Biochemist: What chemical problem does this site pose for a nanobody?

Structural biologist: It is a mixed surface. Exposed aromatic rings on the target's strands want broad, nonpolar or aromatic partners, but arginines, lysines and acids sit among them, so a binder must cover the rings and also put the right charge in the right place. The target is a conserved domain protein from Lactobacillales. Everything we discuss, structures and binding effects alike, comes from computer models and not from experiments, and whether any of these designs really binds is unknown.

Biochemist: Here are the two chains, each numbered sequentially from its first residue, so the nanobody numbers follow no antibody scheme.

Target: MWIEELPNGKYKFFERYKDPYTEKWRRVSVTLDSGSSRAKKEAQKLLDEKIENKLSNLKALIYFLQTSLTIGGDFIGKD

Starting nanobody: EVQLAESGGGLVEPGGSLRLSCAASGRKFDNIGMGWGRQAPGKQRELVATIGFFGRTAYVDSVKGRFTISRDNAKNTVYLQMNSLKPEDTAVYYCNADYFDGGGEEYDSWGQGTQVTVSS

The starting design is our first template. What happens with F100I/Y107R/D108P, three substitutions in CDR3?

Structural biologist: Predicted affinity is essentially unchanged, so the template stays. The binder's Phe100 lies against the target's Glu4 and Phe14, and Ile100 keeps only the Phe14 contact. Asp108 forms a salt bridge with the target's Arg27, which Pro108 cannot make. Residue 107 has no steady contact either way. Asp98 and Glu106 still pair with Arg27, which may be why losing Asp108 costs so little.

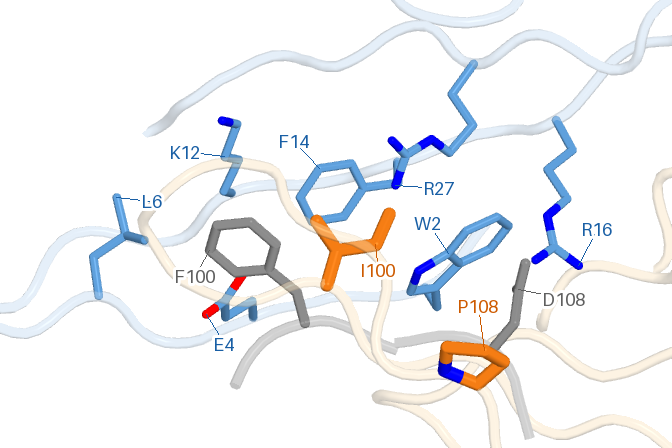
Close-up of F100I and D108P near target residues Phe14, Arg16 and Arg27, with the old side chains in gray, the new ones in orange and the target's residues in blue. Here and below, any dashes link polar atoms that lie close in one sampled model; the description keeps to bonds found in a majority of the models.

Biochemist: Next is A58S on the same template. It swaps a methyl group for a small polar side chain in CDR2.

Structural biologist: This design ranks worse in silico, and the template stays. Ala58 rests against the target's Trp25. For Ser58 the model gives no placement we can trust, so there are no new contacts to compare, and the old one alone does not explain the drop.

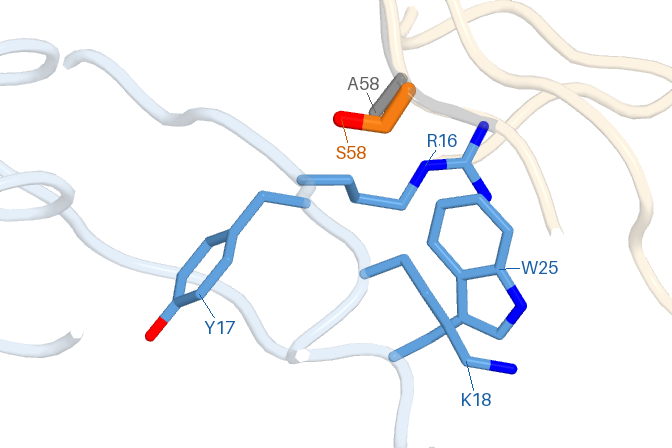
Close-up of A58S with target residues Arg16, Tyr17, Lys18 and Trp25.

Biochemist: What about T50Y, also in CDR2?

Structural biologist: It is expected to be a stronger binder than the template, and it becomes the new one. Thr50 touches the target's Arg16 and Trp25. Tyr50 keeps both, adds Trp2 and Glu15, and hydrogen-bonds to Glu15 and to the backbone of Met1. Leu47 also reaches Arg16, and Asp108 now pairs with it, while the backbones of Gly33 and Met34 lose their hydrogen bonds to that arginine. The likely reason for the gain is that a large aromatic side chain with a hydroxyl can cover the rings and still satisfy polar neighbors.

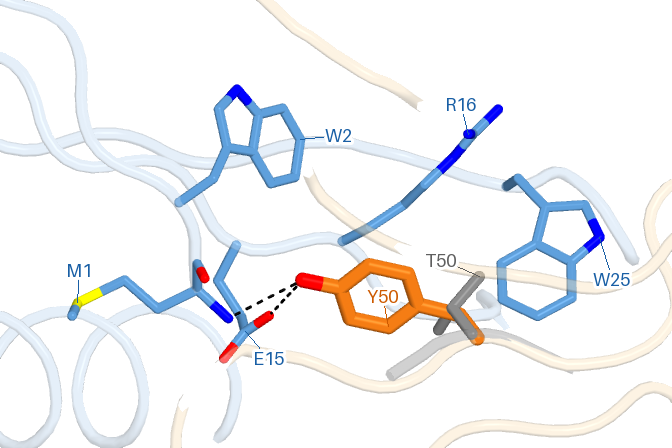
Close-up of T50Y with target residues Met1, Trp2, Glu15, Arg16 and Trp25.

Biochemist: Now Y50D/G52F/Y99M, with two substitutions in CDR2 and one in CDR3.

Structural biologist: The design underperforms the template in silico by a wide margin and is dropped. Tyr50 has the broad contacts just described, Gly52 lightly touches the target's Met1 and Glu15, and Tyr99 grazes Trp2. The variant has no reliable modelled pose. Asp50 would bring a negative charge toward Glu15 and give up the aromatic ring, a plausible source of trouble, but the three substitutions cannot be separated.

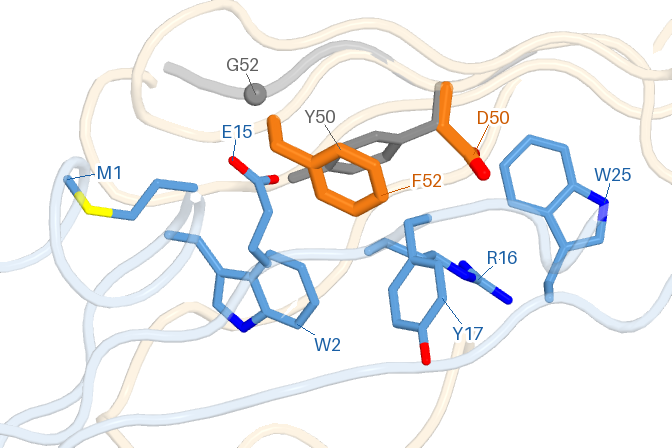
Close-up of Y50D and G52F, with the variant laid onto the template's pose, near target residues Met1, Trp2, Glu15, Arg16 and Trp25.

Biochemist: And G33I, a single substitution in CDR1?

Structural biologist: It is predicted to weaken binding severely, so the template is kept. Gly33 makes only slight contact with the target's Trp2, and the model finds no dependable pose for Ile33. Glycine has no side chain and isoleucine has a bulky one, so crowding near Trp2 is a reasonable inference, though not one the model shows directly.

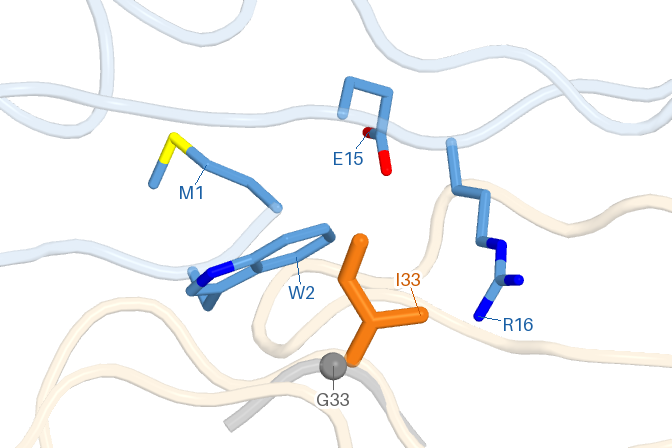
Close-up of G33I, with the variant laid onto the template's pose, near target residues Met1, Trp2, Glu15 and Arg16.

Biochemist: Consider F53Y/E106T/D108M, one substitution in CDR2 and two in CDR3. The last two remove negative charges.

Structural biologist: This one outperforms the template in silico and replaces it. Residue 53 keeps its backbone-to-backbone hydrogen bond with the target's Met1. Glu106 only skimmed Arg27, whereas Thr106 hydrogen-bonds to it. Met108 gives up the salt bridge with Arg16 and merely brushes it. Asp30 and Asn31 lose their contacts with Ile3, though Asp30 still pairs with Lys40. The new bond to Arg27 may help, but the three substitutions arrive together and none can claim the gain.

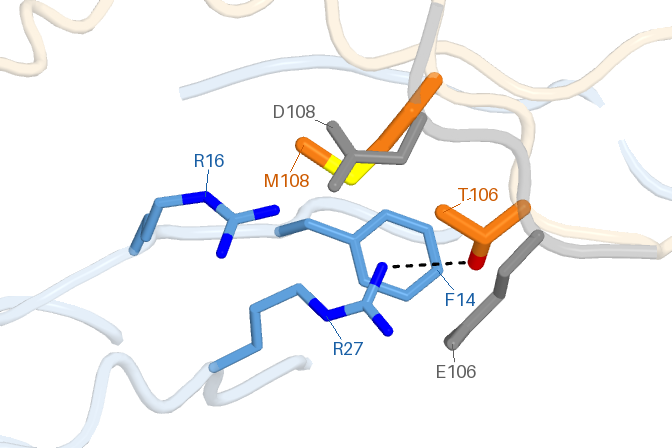
Close-up of E106T and D108M with target residues Phe14, Arg16 and Arg27.

Biochemist: On that template, what does Y50Q/Y59M do? Both positions are in CDR2.

Structural biologist: Predicted affinity is far lower, and the template stands. Tyr50 covers Trp2, Glu15, Arg16 and Trp25 on the target, while Tyr59 makes light contact with Lys18 and Trp25. No trustworthy pose emerges for the variant. Gln50 is polar but has no ring to lay against the tryptophans, which may matter, although Met59 could share the blame.

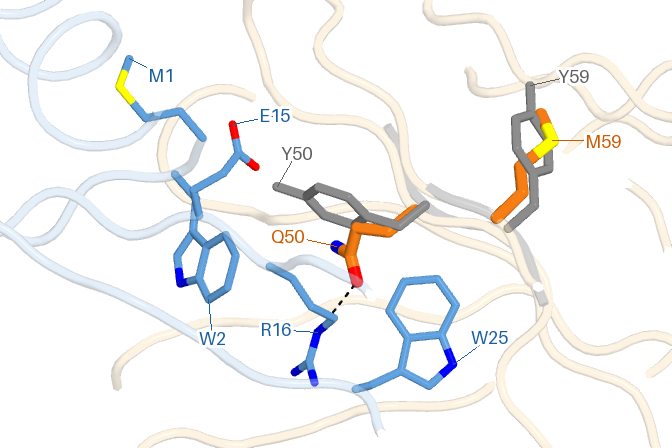
Close-up of Y50Q and Y59M with target residues Met1, Trp2, Glu15, Arg16 and Trp25.

Biochemist: D30Q/R56Y takes a charge out of CDR1 and another out of CDR2. How does it fare?

Structural biologist: It ranks far worse in silico and is not carried forward. Asp30 forms a salt bridge with the target's Lys40, and Arg56 forms one with Asp48. Both vanish. Gln30 gains a backbone-to-backbone hydrogen bond with Ile3, and Tyr56 still lies against Glu15 and Ile51 and adds Tyr17. Those gains apparently do not make up for two lost charge pairs, but we cannot say which loss matters more.

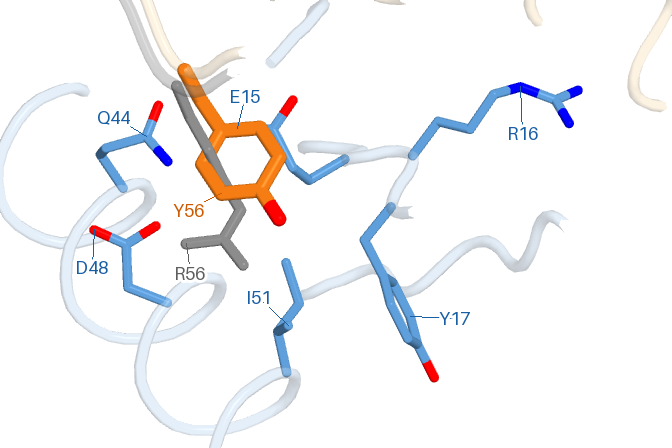
Close-up of R56Y with target residues Glu15, Tyr17, Asp48 and Ile51.

Biochemist: Then Y50T/A58S/M108P, which returns position 50 to its original threonine.

Structural biologist: The design is expected to be a much weaker binder, so the template remains. Thr50 touches only the target's Trp25 and loses Met1, Trp2, Glu15 and Arg16. Ser58 keeps the Tyr17 and Trp25 contacts of Ala58, and Pro108 drops a slight touch on Arg16. Asp30 also loses its salt bridge with Lys40, and Asp98 its contact with Trp2. The smaller side chain at 50 is the most visible loss, though this combination does not isolate it.

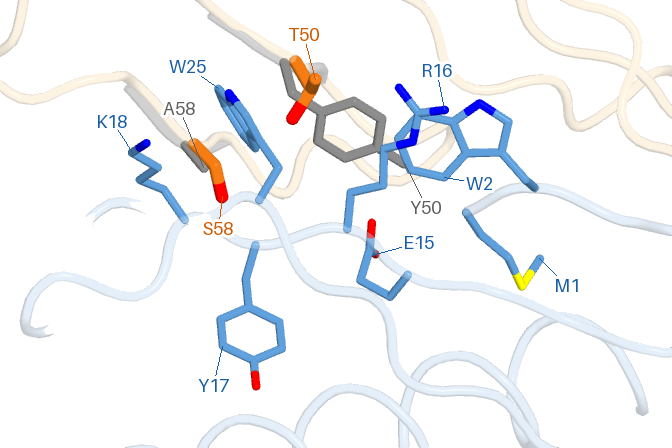
Close-up of Y50T and A58S with target residues Met1, Trp2, Glu15, Arg16, Tyr17 and Trp25.

Biochemist: Let's take A58S alone again, now on the current template.

Structural biologist: It ranks level with the template, which is retained. Ser58 keeps the Ala58 contacts with the target's Tyr17 and Trp25 and adds Lys18. Asp30 and Asn31 also regain their contacts with Ile3, with no predicted benefit. The same substitution ranked worse on the starting design. The surroundings have changed since then, but the contacts do not tell us which change matters.

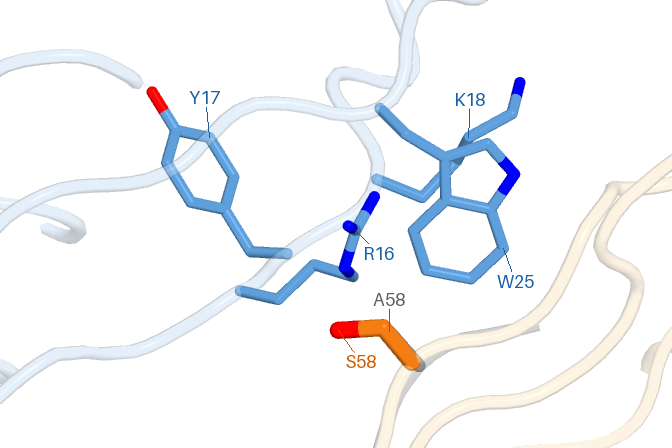
Close-up of A58S on the current template with target residues Arg16, Tyr17, Lys18 and Trp25.

Biochemist: How about N31G/I32F, neighbors in CDR1?

Structural biologist: This pair is predicted to strengthen binding, and it gives us a new template. The direct contacts hardly explain it. Residue 31 grazes the target's Trp2 and Ile3 before and after, and residue 32 does the same with Met1 and Trp2. Asp30 regains its backbone hydrogen bond with Ile3, but the A58S design had that too and did not improve. The cause stays open, as does the share of each substitution.

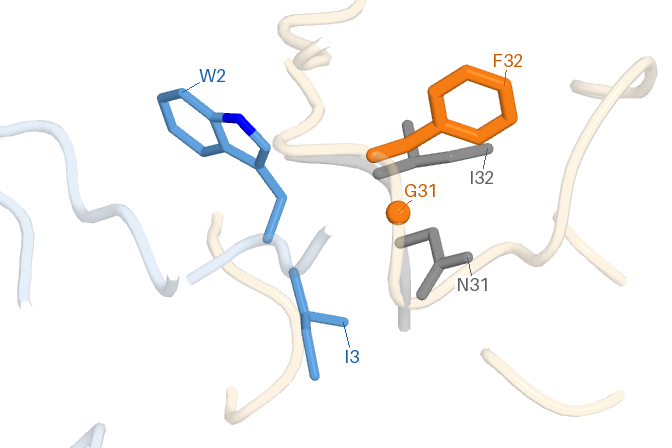
Close-up of N31G and I32F with target residues Trp2 and Ile3.

Biochemist: Next, A58S/D98I, joining CDR2 and CDR3.

Structural biologist: It falls far below the template in predicted ranking, so nothing changes. Ala58 sits against the target's Tyr17 and Trp25. Asp98 lies against Trp2 and forms a salt bridge with Arg16. The variant lacks a reliable pose. Isoleucine has no charge to offer Arg16, and A58S alone was neutral on the previous template, so suspicion falls on D98I without being settled here.

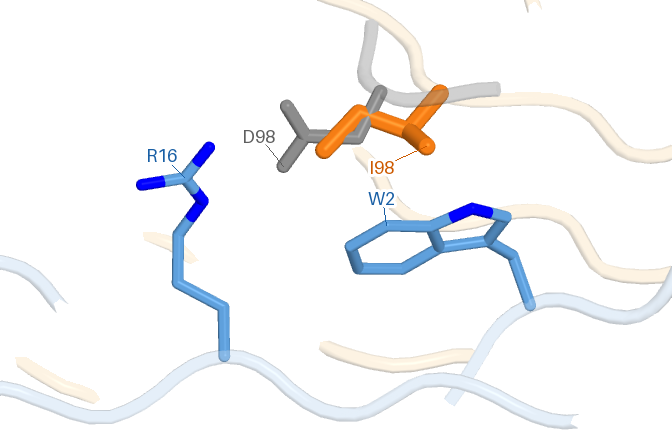
Close-up of D98I, with the variant laid onto the template's pose, near target residues Trp2 and Arg16.

Biochemist: And G31N/Y50T/Y99W, which touches all three CDRs?

Structural biologist: Predicted binding is much weaker, and the template holds. Thr50 keeps the target's Arg16 and Trp25 but loses Met1, Trp2 and Glu15. Asn31 gains a hydrogen bond to the backbone of Ile3, and Trp99 skims Trp2 just as Tyr99 did. Elsewhere, Asn96 and the backbone of Met34 gain hydrogen bonds to Arg16. These polar gains evidently do not offset the losses, which include much of what Tyr50 covered, though three substitutions changed at once.

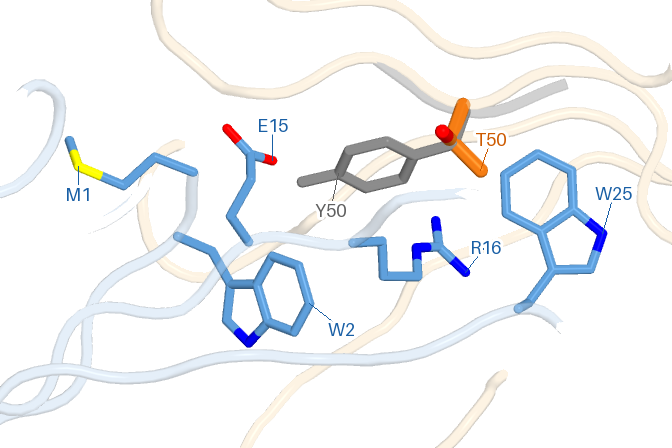
Close-up of Y50T with target residues Met1, Trp2, Glu15, Arg16 and Trp25.

Biochemist: What of Y53F/D98I? The first removes only a hydroxyl.

Structural biologist: The design ranks far worse in silico and is set aside. Residue 53 bonds to the target's Met1 through its backbone, which either side chain could in principle allow. Asp98 holds Arg16 by charge, and isoleucine cannot. That makes D98I the likelier culprit, but with no dependable pose and two substitutions, it remains an inference.

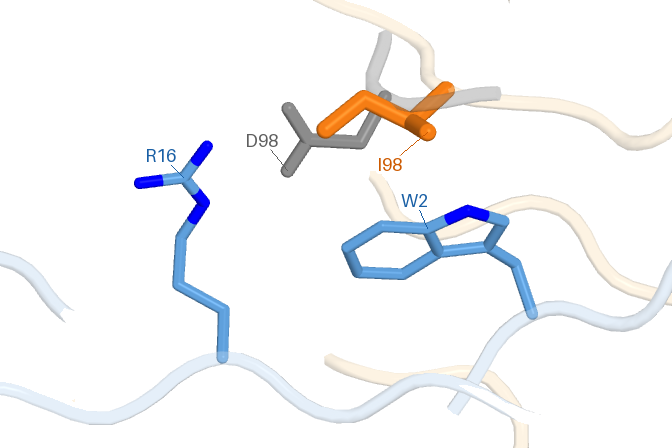
Close-up of D98I from the Y53F/D98I design, laid onto the template's pose, near target residues Trp2 and Arg16.

Biochemist: Now Y50H/G102F/T106D, which keeps an aromatic ring at 50 and adds a charge at 106.

Structural biologist: It is predicted to bind far more weakly than the template, which stays. His50 still lies against the target's Trp2, Arg16 and Trp25, but loses the contact with Glu15 and the hydrogen bonds to Glu15 and the Met1 backbone. Phe102 rests on Pro7, and Asp106 gains a salt bridge with Arg27. A ring at 50 may therefore not be enough without the tyrosine's polar contacts, though the other two substitutions cloud the picture.

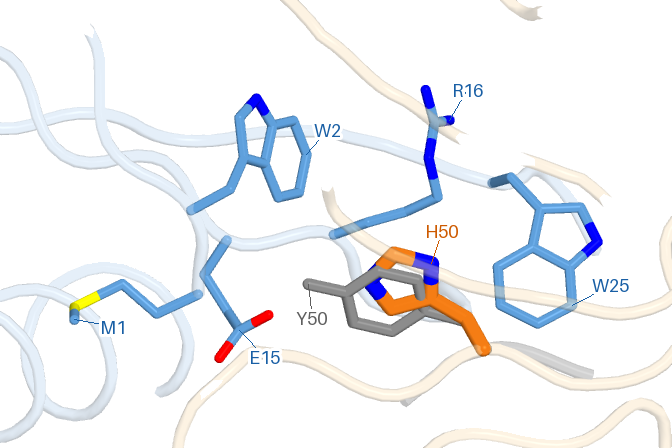
Close-up of Y50H with target residues Met1, Trp2, Glu15, Arg16 and Trp25.

Biochemist: Can we see D98I by itself?

Structural biologist: Yes, and alone it lowers predicted affinity drastically, so the template is unchanged. Asp98 loses its place against the target's Trp2 and its salt bridge with Arg16, and no trustworthy pose replaces them. This isolates the effect. The simplest reading is that Arg16 needs a negative partner, which a nonpolar side chain cannot be.

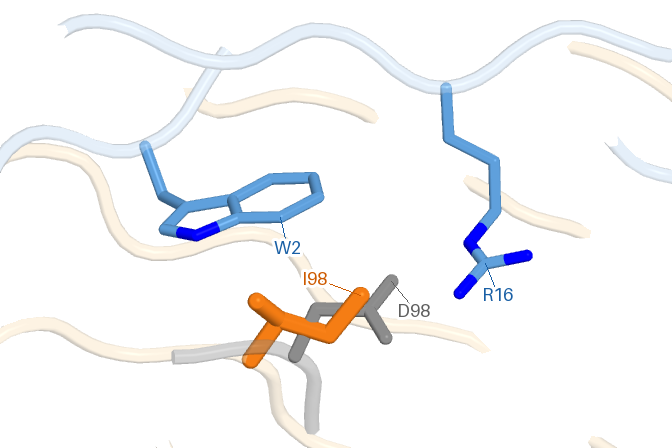
Close-up of the single substitution D98I, laid onto the template's pose, near target residues Trp2 and Arg16.

Biochemist: And A58S by itself on this template?

Structural biologist: Predicted affinity holds steady, and the template is kept. Ser58 retains the target's Tyr17 and Trp25 and adds Lys18. Alanine and serine are both small, which probably explains why the exchange is tolerated here.

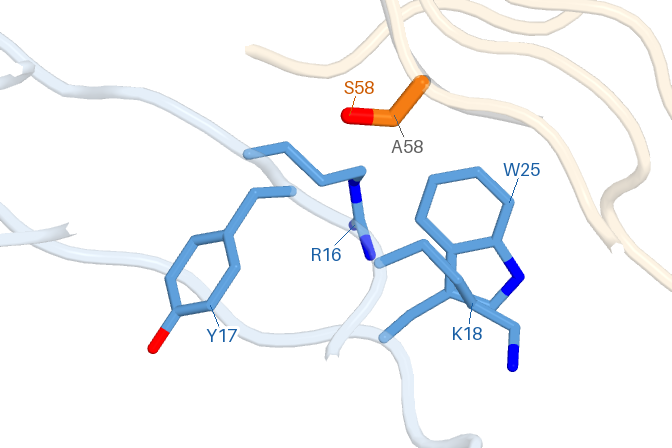
Close-up of A58S on the template carrying N31G/I32F, with target residues Arg16, Tyr17, Lys18 and Trp25.

Biochemist: What does D98I/T106E do, with one acid leaving CDR3 and another entering?

Structural biologist: It is expected to be a far weaker binder, and the template stays. Asp98 pairs with the target's Arg16, and Thr106 lies against Arg27. The variant has no reliable pose. D98I alone is enough to account for a large drop, so the glutamate's own effect cannot be read, but it does not rescue the design.

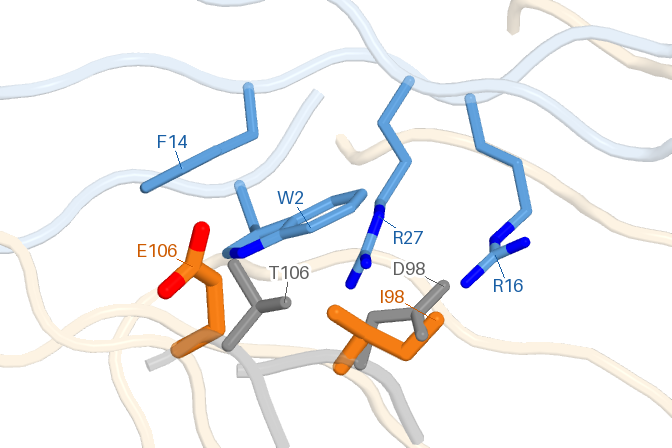
Close-up of D98I and T106E, laid onto the template's pose, near target residues Trp2, Arg16 and Arg27.

Biochemist: So which design is best overall?

Structural biologist: The template that carries T50Y, F53Y/E106T/D108M and N31G/I32F. It ranks far better in silico than the starting design, with moderate confidence in its modelled interface. One blemish remains: the binder's Asp61 sits close to the target's Glu23, a like charge.

Best design: EVQLAESGGGLVEPGGSLRLSCAASGRKFDGFGMGWGRQAPGKQRELVAYIGYFGRTAYVDSVKGRFTISRDNAKNTVYLQMNSLKPEDTAVYYCNADYFDGGGETYMSWGQGTQVTVSS

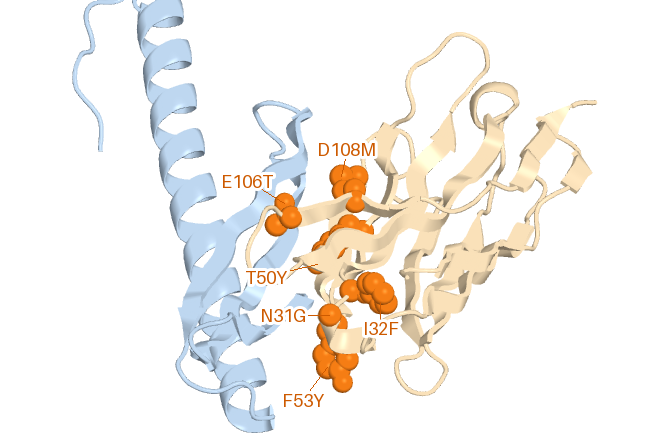
The whole final complex, with the target in pale blue, the binder in pale orange and the side chains that differ from the start as orange spheres.

Biochemist: What, then, does this target want from a binder?

Structural biologist: The predictions favor a large aromatic side chain with a hydroxyl at position 50, where tyrosine spans the target's Trp2, Glu15, Arg16 and Trp25. T50Y helped by itself. Aspartate, glutamine, threonine and histidine all came with large drops, though always alongside other substitutions. Position 98 calls for a negative charge facing Arg16, and isoleucine there is the clearest thing to avoid. Position 33 favors glycine over bulky isoleucine.

Charge pairs at the edge also seem worth keeping, Asp30 with Lys40 and Arg56 with Asp48, although they were only removed together. Position 58 suits a small residue. Serine matches alanine once the improved surroundings are in place, but not on the starting design. At 100, a nonpolar side chain against Phe14 looks sufficient, since isoleucine was tolerated in company.

Not every salt bridge earns its place. Asp108 could be replaced in designs that held level or improved, and threonine at 106 belongs to an improved set. The benefits of Tyr53, Thr106, Met108, Gly31 and Phe32 are known only as groups, so their individual worth remains open.